Substitutions in a minibinder against a Vibrio DUF1835 protein

The surface that this minibinder covers on its target, a DUF1835 domain-containing protein from Vibrio, consists of an exposed β-strand, a largely hydrophobic patch formed by neighboring helices, and loops bearing charged side chains. The binder has 69 residues and lays four strands across this surface, the first pairing with the target's strand.

Target sequence: MQSYQDLERDGDYVVWVGQSVDEQLMLRLLCSVLPEHSLFLADVTTGQLDKGTIPIVGACSTKELTSVIPVPIDIFQQAKLAKEWDSILVCRNMVRTWNGSAIVSHDETFFDEALLSAIGSRVCVAAEAIGRVLGDYVGQVGDTFLCYRLRVLILKGIVCAVGEGPLFRSQLSLAL

Starting binder sequence: RIQVYMQMNREFEYNDDGEIIAIITYTLIFVDDDGDQTIITITLTYILDDDGTTFTLVDEDVDIEKKKN

All structures and binding changes here are computed by a model, not measured. Each trial alters the best design so far, called the incumbent, and is compared with it. A variant is carried forward only if it is a better predicted binder.

Trial 1 makes I2T in the binder's first strand, and computed binding is essentially unchanged. Like isoleucine, threonine forms backbone hydrogen bonds with target D12 and V14 and rests against Y13. Strand pairing uses main-chain atoms, which probably explains the tolerance.

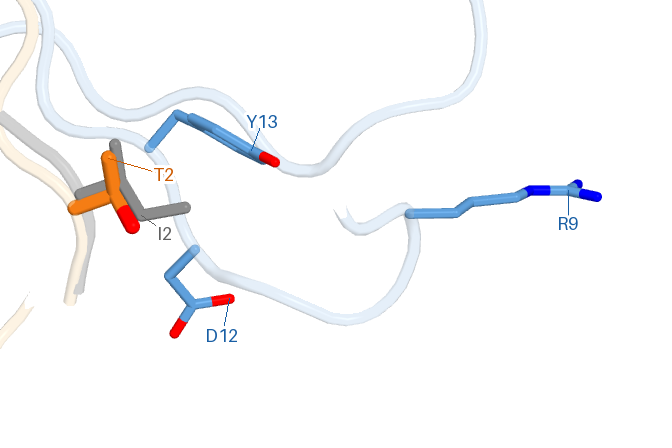
I2T is shown with the old side chain in gray, the new one in orange, and target R9, D12 and Y13 in blue. In every panel, a dashed line is a polar contact in that particular model; only those that persist from model to model count as bonds in the text.

Trial 2, F55M in the fourth strand, leaves predicted binding about the same. Methionine still touches target M94 but gives up phenylalanine's contact with E108 and the backbone hydrogen bond to R92. Some packing on target L29 and L30 also disappears. The contacts do not explain why these losses cost so little.

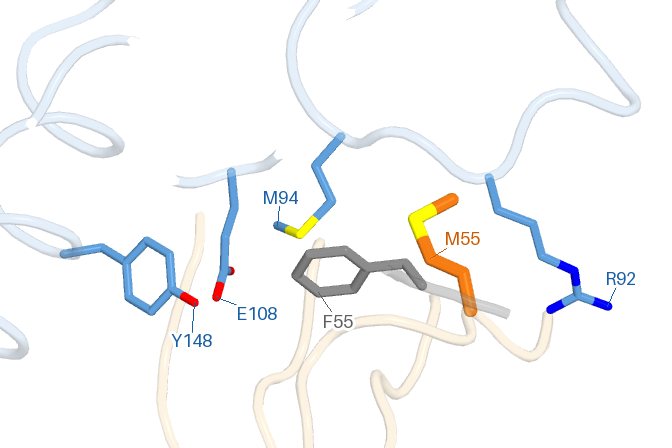
F55M is shown with target R92, M94, E108 and Y148.

Trial 3 combines I2L with F55L and is predicted to impair binding. Binder L2 preserves the strand pairing, while L55 keeps target M94 and loses R92 and E108. This resembles the tolerated F55M, although binder I24 now also parts from target M94. Thinner packing there may matter, but neither substitution is isolated.

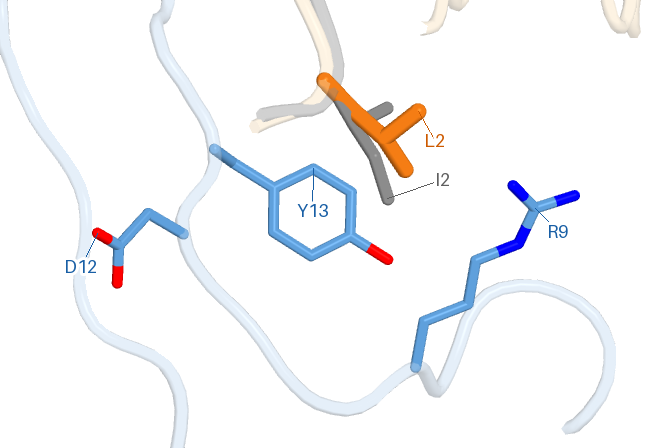
I2L is shown near target R9, D12 and Y13.

In trial 4, K66E in the fourth strand makes no appreciable difference to computed binding. The lysine only grazes target D6, and glutamate finds no lasting partner, so the charge reversal seems too peripheral to matter. Binder T54 loses its hydrogen bond to target R92 without evident cost.

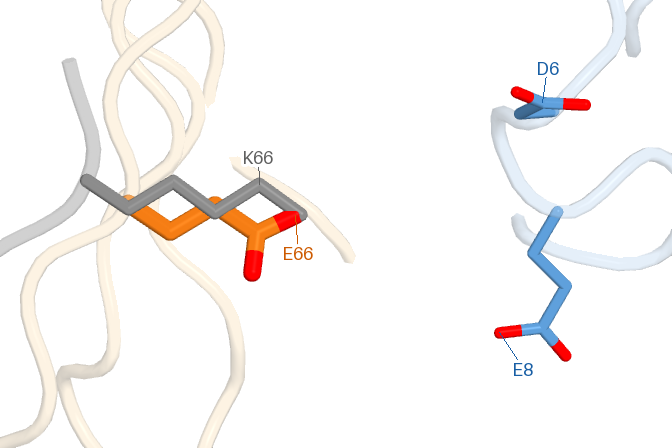
K66E is shown with target D6 and E8.

Trial 5 places E60S in the same strand, and predicted binding holds level. Glutamate merely brushes target Q2 and Y4, so little appears to be sacrificed when the shorter serine makes no steady contact.

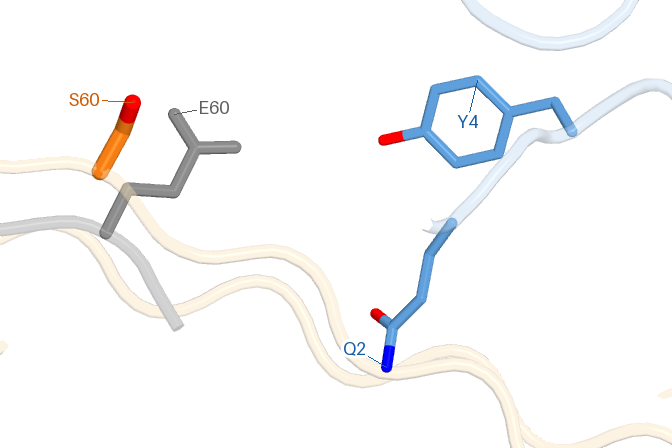
E60S is shown near target Q2 and Y4.

Trial 6, I2V, gives an equally good predicted binder. Valine, a β-branched residue well suited to strands, retains the backbone bonds to target D12 and V14 and the contact with Y13. Isoleucine's extra carbon appears dispensable.

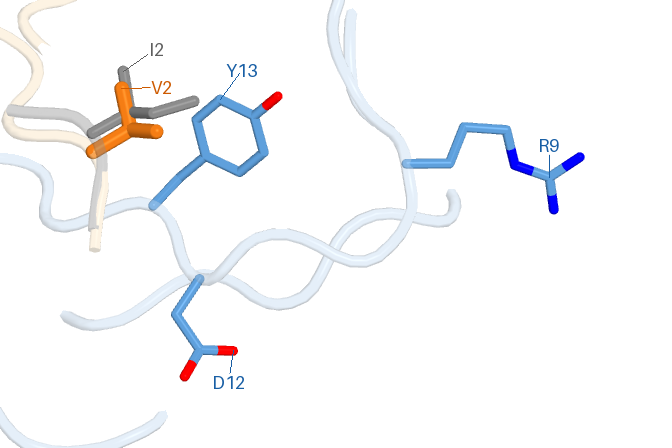
I2V is shown beside target R9, D12 and Y13.

Trial 7 makes L28F and F30R in the second strand, and computed binding goes down. Binder F28 adds target M26 to leucine's contacts with L29 and L30. Binder F30 lies among target L7, Y13 and L30; the arginine replacing it keeps Y13 and hydrogen bonds to the backbone of D6 and L7, but loses the packing against both leucines and approaches target R9. Lost hydrophobic contact and charge repulsion are plausible causes, though this trial cannot separate the substitutions.

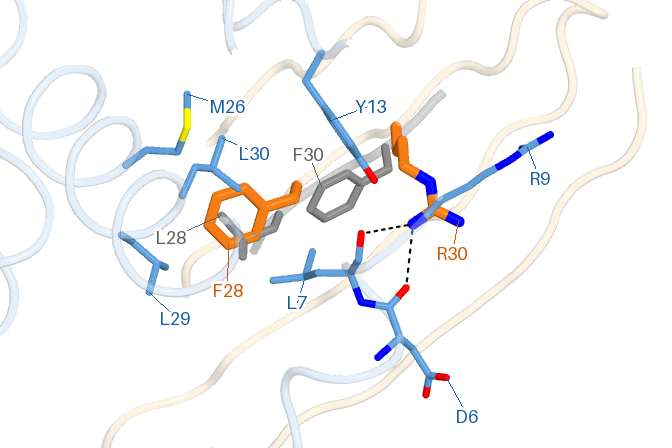
F30R and L28F are shown with target D6, L7, R9, Y13, M26, L29 and L30.

Trial 8 pairs L28F with the loop substitution T54S and is predicted to improve binding. The new ring again spans target M26, L29 and L30, and the binder's first strand gains packing on target V15 and L27. Serine still touches target R92 but lacks threonine's hydrogen bond, and binder F55 loses its backbone bond to R92 and its contact with target E108. Fuller coverage of the hydrophobic helix may outweigh these losses, although neither substitution can be credited alone. The result also points to F30R as the liability in trial 7. Both L28F and T54S enter the incumbent.

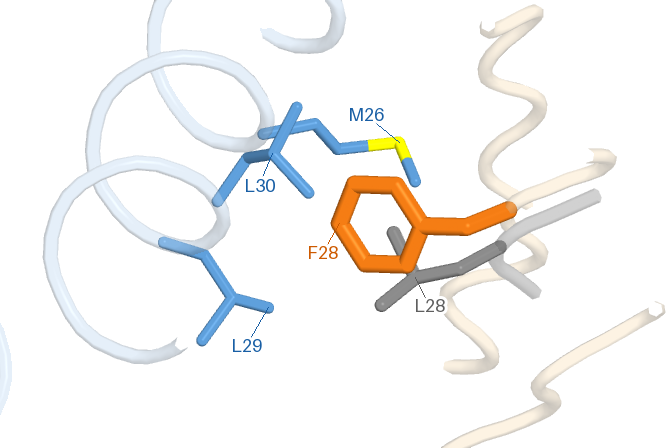
L28F is shown against target M26, L29 and L30.

With F55W in trial 9, computed binding goes up. In the incumbent, phenylalanine lies against target R92, N93 and M94. Tryptophan keeps M94, reaches target E108 and Y148, restores the backbone bond to R92 and forms a hydrogen bond with E108. Its larger ring offers both a broad packing face and an NH donor, a combination that phenylalanine, methionine and leucine lack and that probably suits this partly polar site. Binder F12, Y14 and T53 also gain contacts. This variant becomes the incumbent.

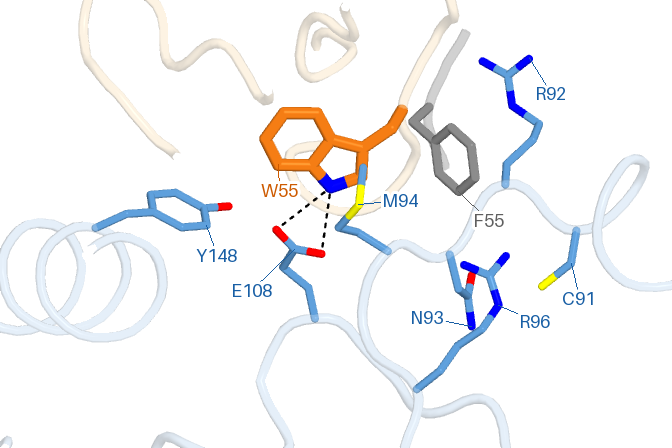
F55W is shown among target C91, R92, N93, M94, R96, E108 and Y148.

Trial 10, Y5F in the first strand, has no clear effect on predicted binding. Either ring lies against target W16, which suggests that the tyrosine hydroxyl contributes little.

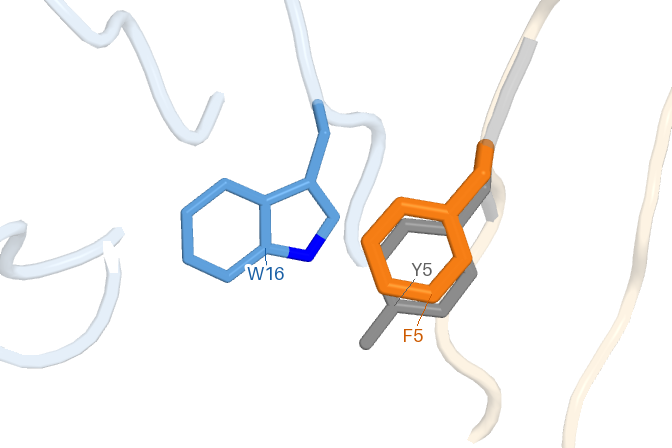
Y5F is shown beside target W16.

Trial 11 repeats I2V on the present incumbent, and computed binding again stays level. The pairing with target D12 and V14 and the contact with Y13 persist. Binder I40 loses touch with target L7, apparently harmlessly.

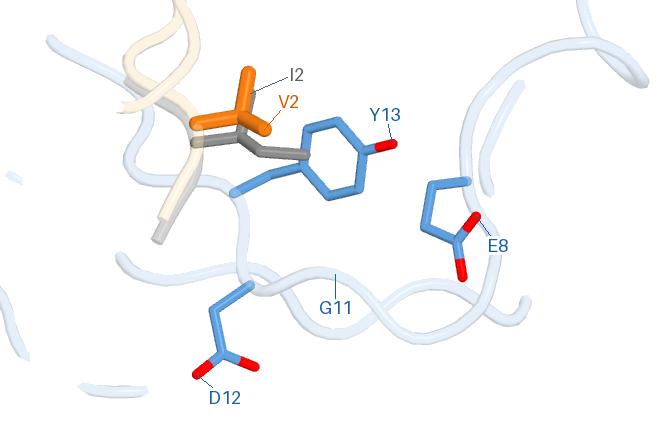
I2V is shown with target E8, G11, D12 and Y13.

Trial 12 makes R1Q at the binder's amino terminus, giving a design about as likely to bind, by the model. Arginine touches target V14 and F40, whereas glutamine touches only V14. Neither the longer reach nor the positive charge seems necessary.

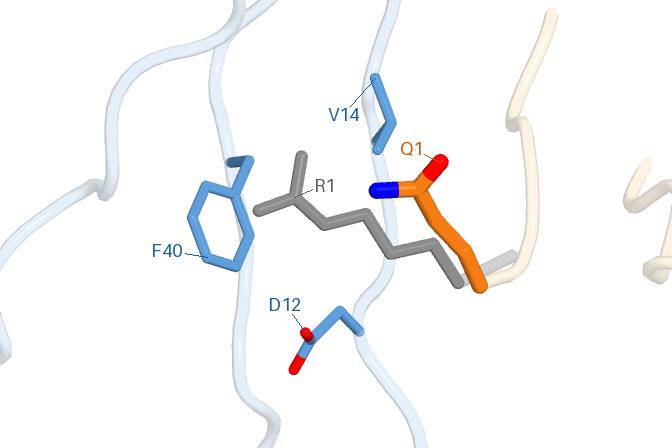
R1Q is shown near target D12, V14 and F40.

In trial 13, I40T in the third strand is predicted to leave binding much as it is. The smaller, more polar threonine keeps target Y4 and loses L7. As in trial 11, this particular contact with L7 appears expendable.

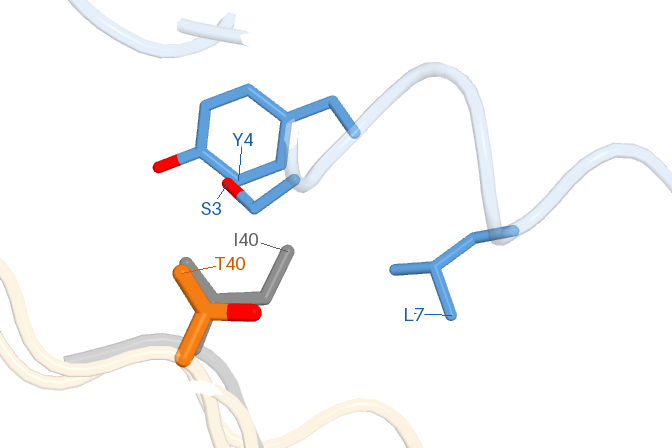
I40T is shown with target S3, Y4 and L7.

Trial 14 combines F12D in the first strand with the reversion F28L, and computed binding goes down sharply. Binder F12 nestles among target M94, T144, F145 and Y148, with a backbone hydrogen bond to T144. Aspartate retains only Y148 and brings a negative charge close to target E108. Meanwhile, binder L28 gives up target M26, binder V4 loses a backbone bond to target W16, and binder M6 loses target V17 and E23. Replacing a well-packed ring with a small charged group is probably the main harm, but the reversion may share in it.

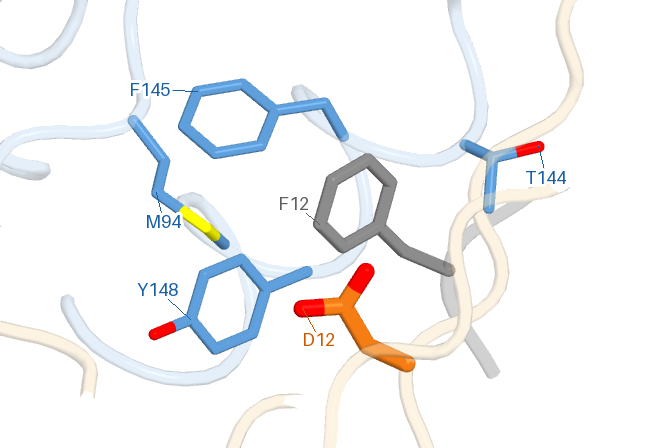
F12D is shown among target M94, T144, F145 and Y148.

Trial 15, R1D, leaves computed binding about where it stands. Aspartate keeps target V14, loses F40 and sits near the similarly charged D12. A chain end can often move and remain hydrated, which may be why positive, neutral and negative residues all serve here.

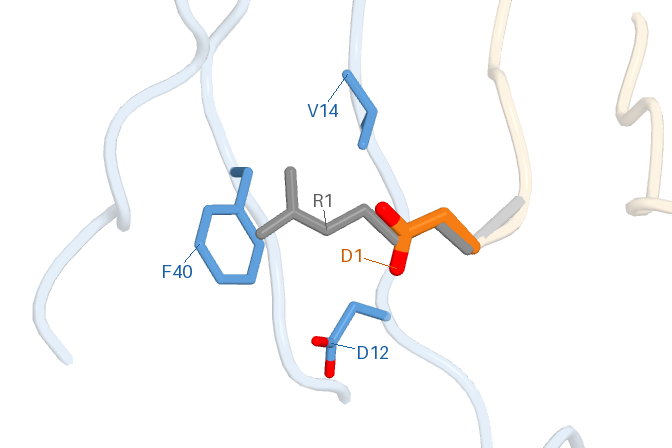
R1D is shown with target D12, V14 and F40.

Trial 16 joins M6L in the first strand with I64M in the fourth and yields a comparable predicted binder. Leucine keeps methionine's contacts with target V15, E23 and M26, though not V17 and L27. Binder position 64 touches target S3 with either side chain. A shorter hydrophobic residue seems sufficient at position 6.

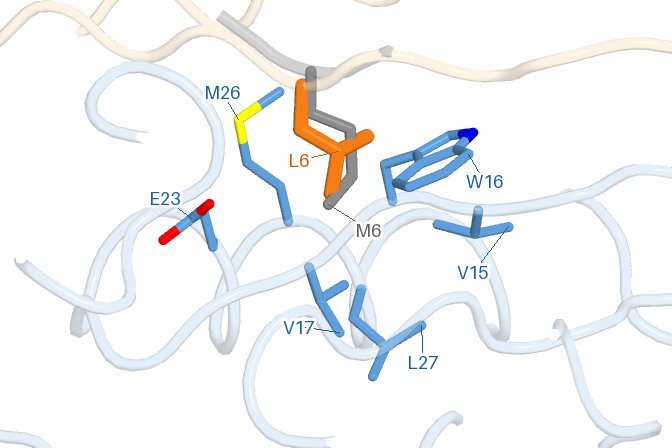
M6L is shown among target V15, W16, V17, E23, M26 and L27.

Trial 17 makes M6Q and F30Y, and the result is a poorer predicted binder. Glutamine hydrogen bonds to the backbone of target W16 but keeps only M26 of methionine's packing partners, and binder V4 and M8 also lose packing. Tyrosine retains target L7 and Y13 and bonds to the backbone of L7, while exchanging L30 for R9. Both substitutions put polar groups into hydrophobic surroundings, where the new bonds may not repay the cost of shedding water. Their separate effects are unknown.

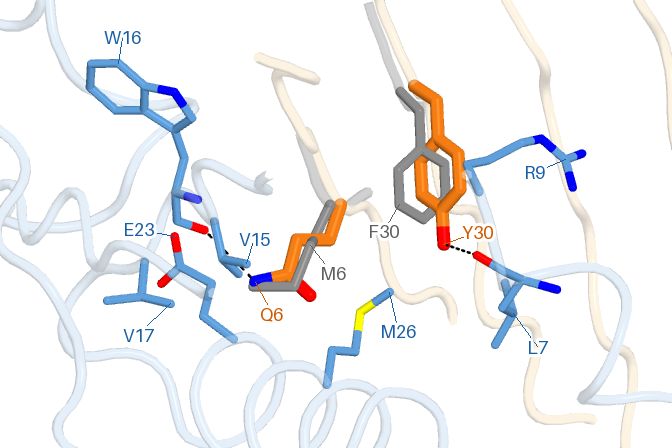
M6Q and F30Y are shown with target L7, R9, V15, W16, V17, E23 and M26.

Trial 18 makes Q3Y in the first strand, and the design is more likely to bind, by the model. Glutamine touches target V14 and hydrogen bonds to W16; tyrosine lies against both, so its ring probably covers this nonpolar face more effectively. Binder V4, F30 and I42 gain contacts with target L30, L34 and L29, respectively. Binder V4 and M6 show the same losses as in trial 14, suggesting that those losses alone do not explain that decline. Q3Y is carried forward.

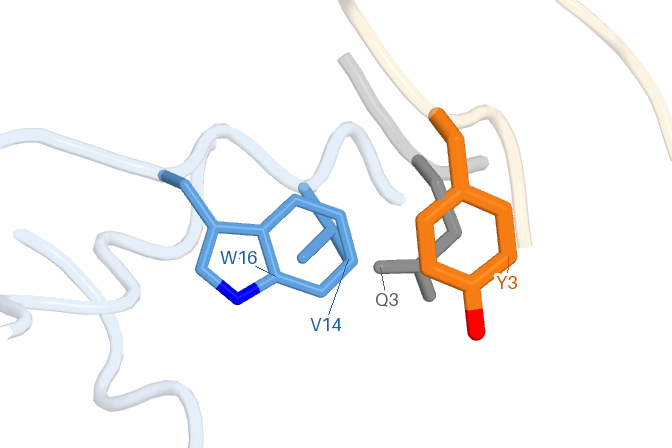
Q3Y is shown beside target V14 and W16.

The best design overall carries Q3Y, L28F, T54S and F55W. It is a far better predicted binder than the starting design, and the model is confident of its interface.

Final binder sequence: RIYVYMQMNREFEYNDDGEIIAIITYTFIFVDDDGDQTIITITLTYILDDDGTSWTLVDEDVDIEKKKN

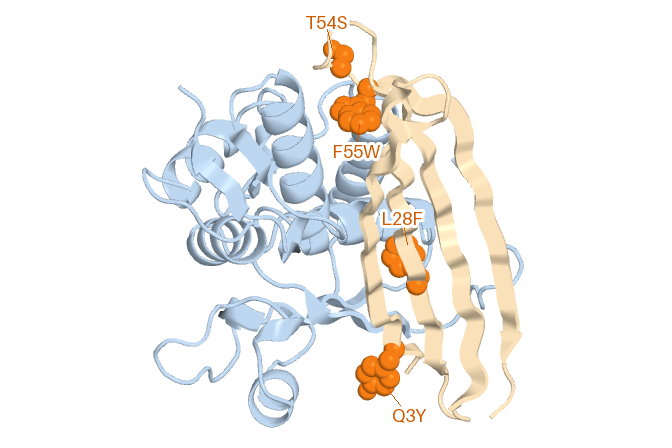
The final complex is shown with the target in pale blue, the binder in pale orange, and the side chains of Q3Y, L28F, T54S and F55W as orange spheres.

Against this target, the predictions favor a paired strand backed by broad hydrophobic packing. Binder positions 2 and 4 supply backbone bonds to the target's strand, while aromatic residues at 3 and 5 cover target W16. Methionine or leucine at binder position 6 and phenylalanines at 28 and 30 suit the patch around target M26, L29 and L30, and phenylalanine at binder position 12 suits target F145 and Y148, although these preferences rest on paired substitutions. At binder position 55 the favored residue is tryptophan, which both packs against target M94 and Y148 and hydrogen bonds to E108.

Binder positions 1, 40, 60, 64 and 66 tolerate the changes tried, and position 2 accepts isoleucine, valine or threonine. The predictions argue against polar or charged replacements at binder positions 6, 12 and 30, even when they add hydrogen bonds, and against trading a packed ring for a like charge beside target E108 or R9.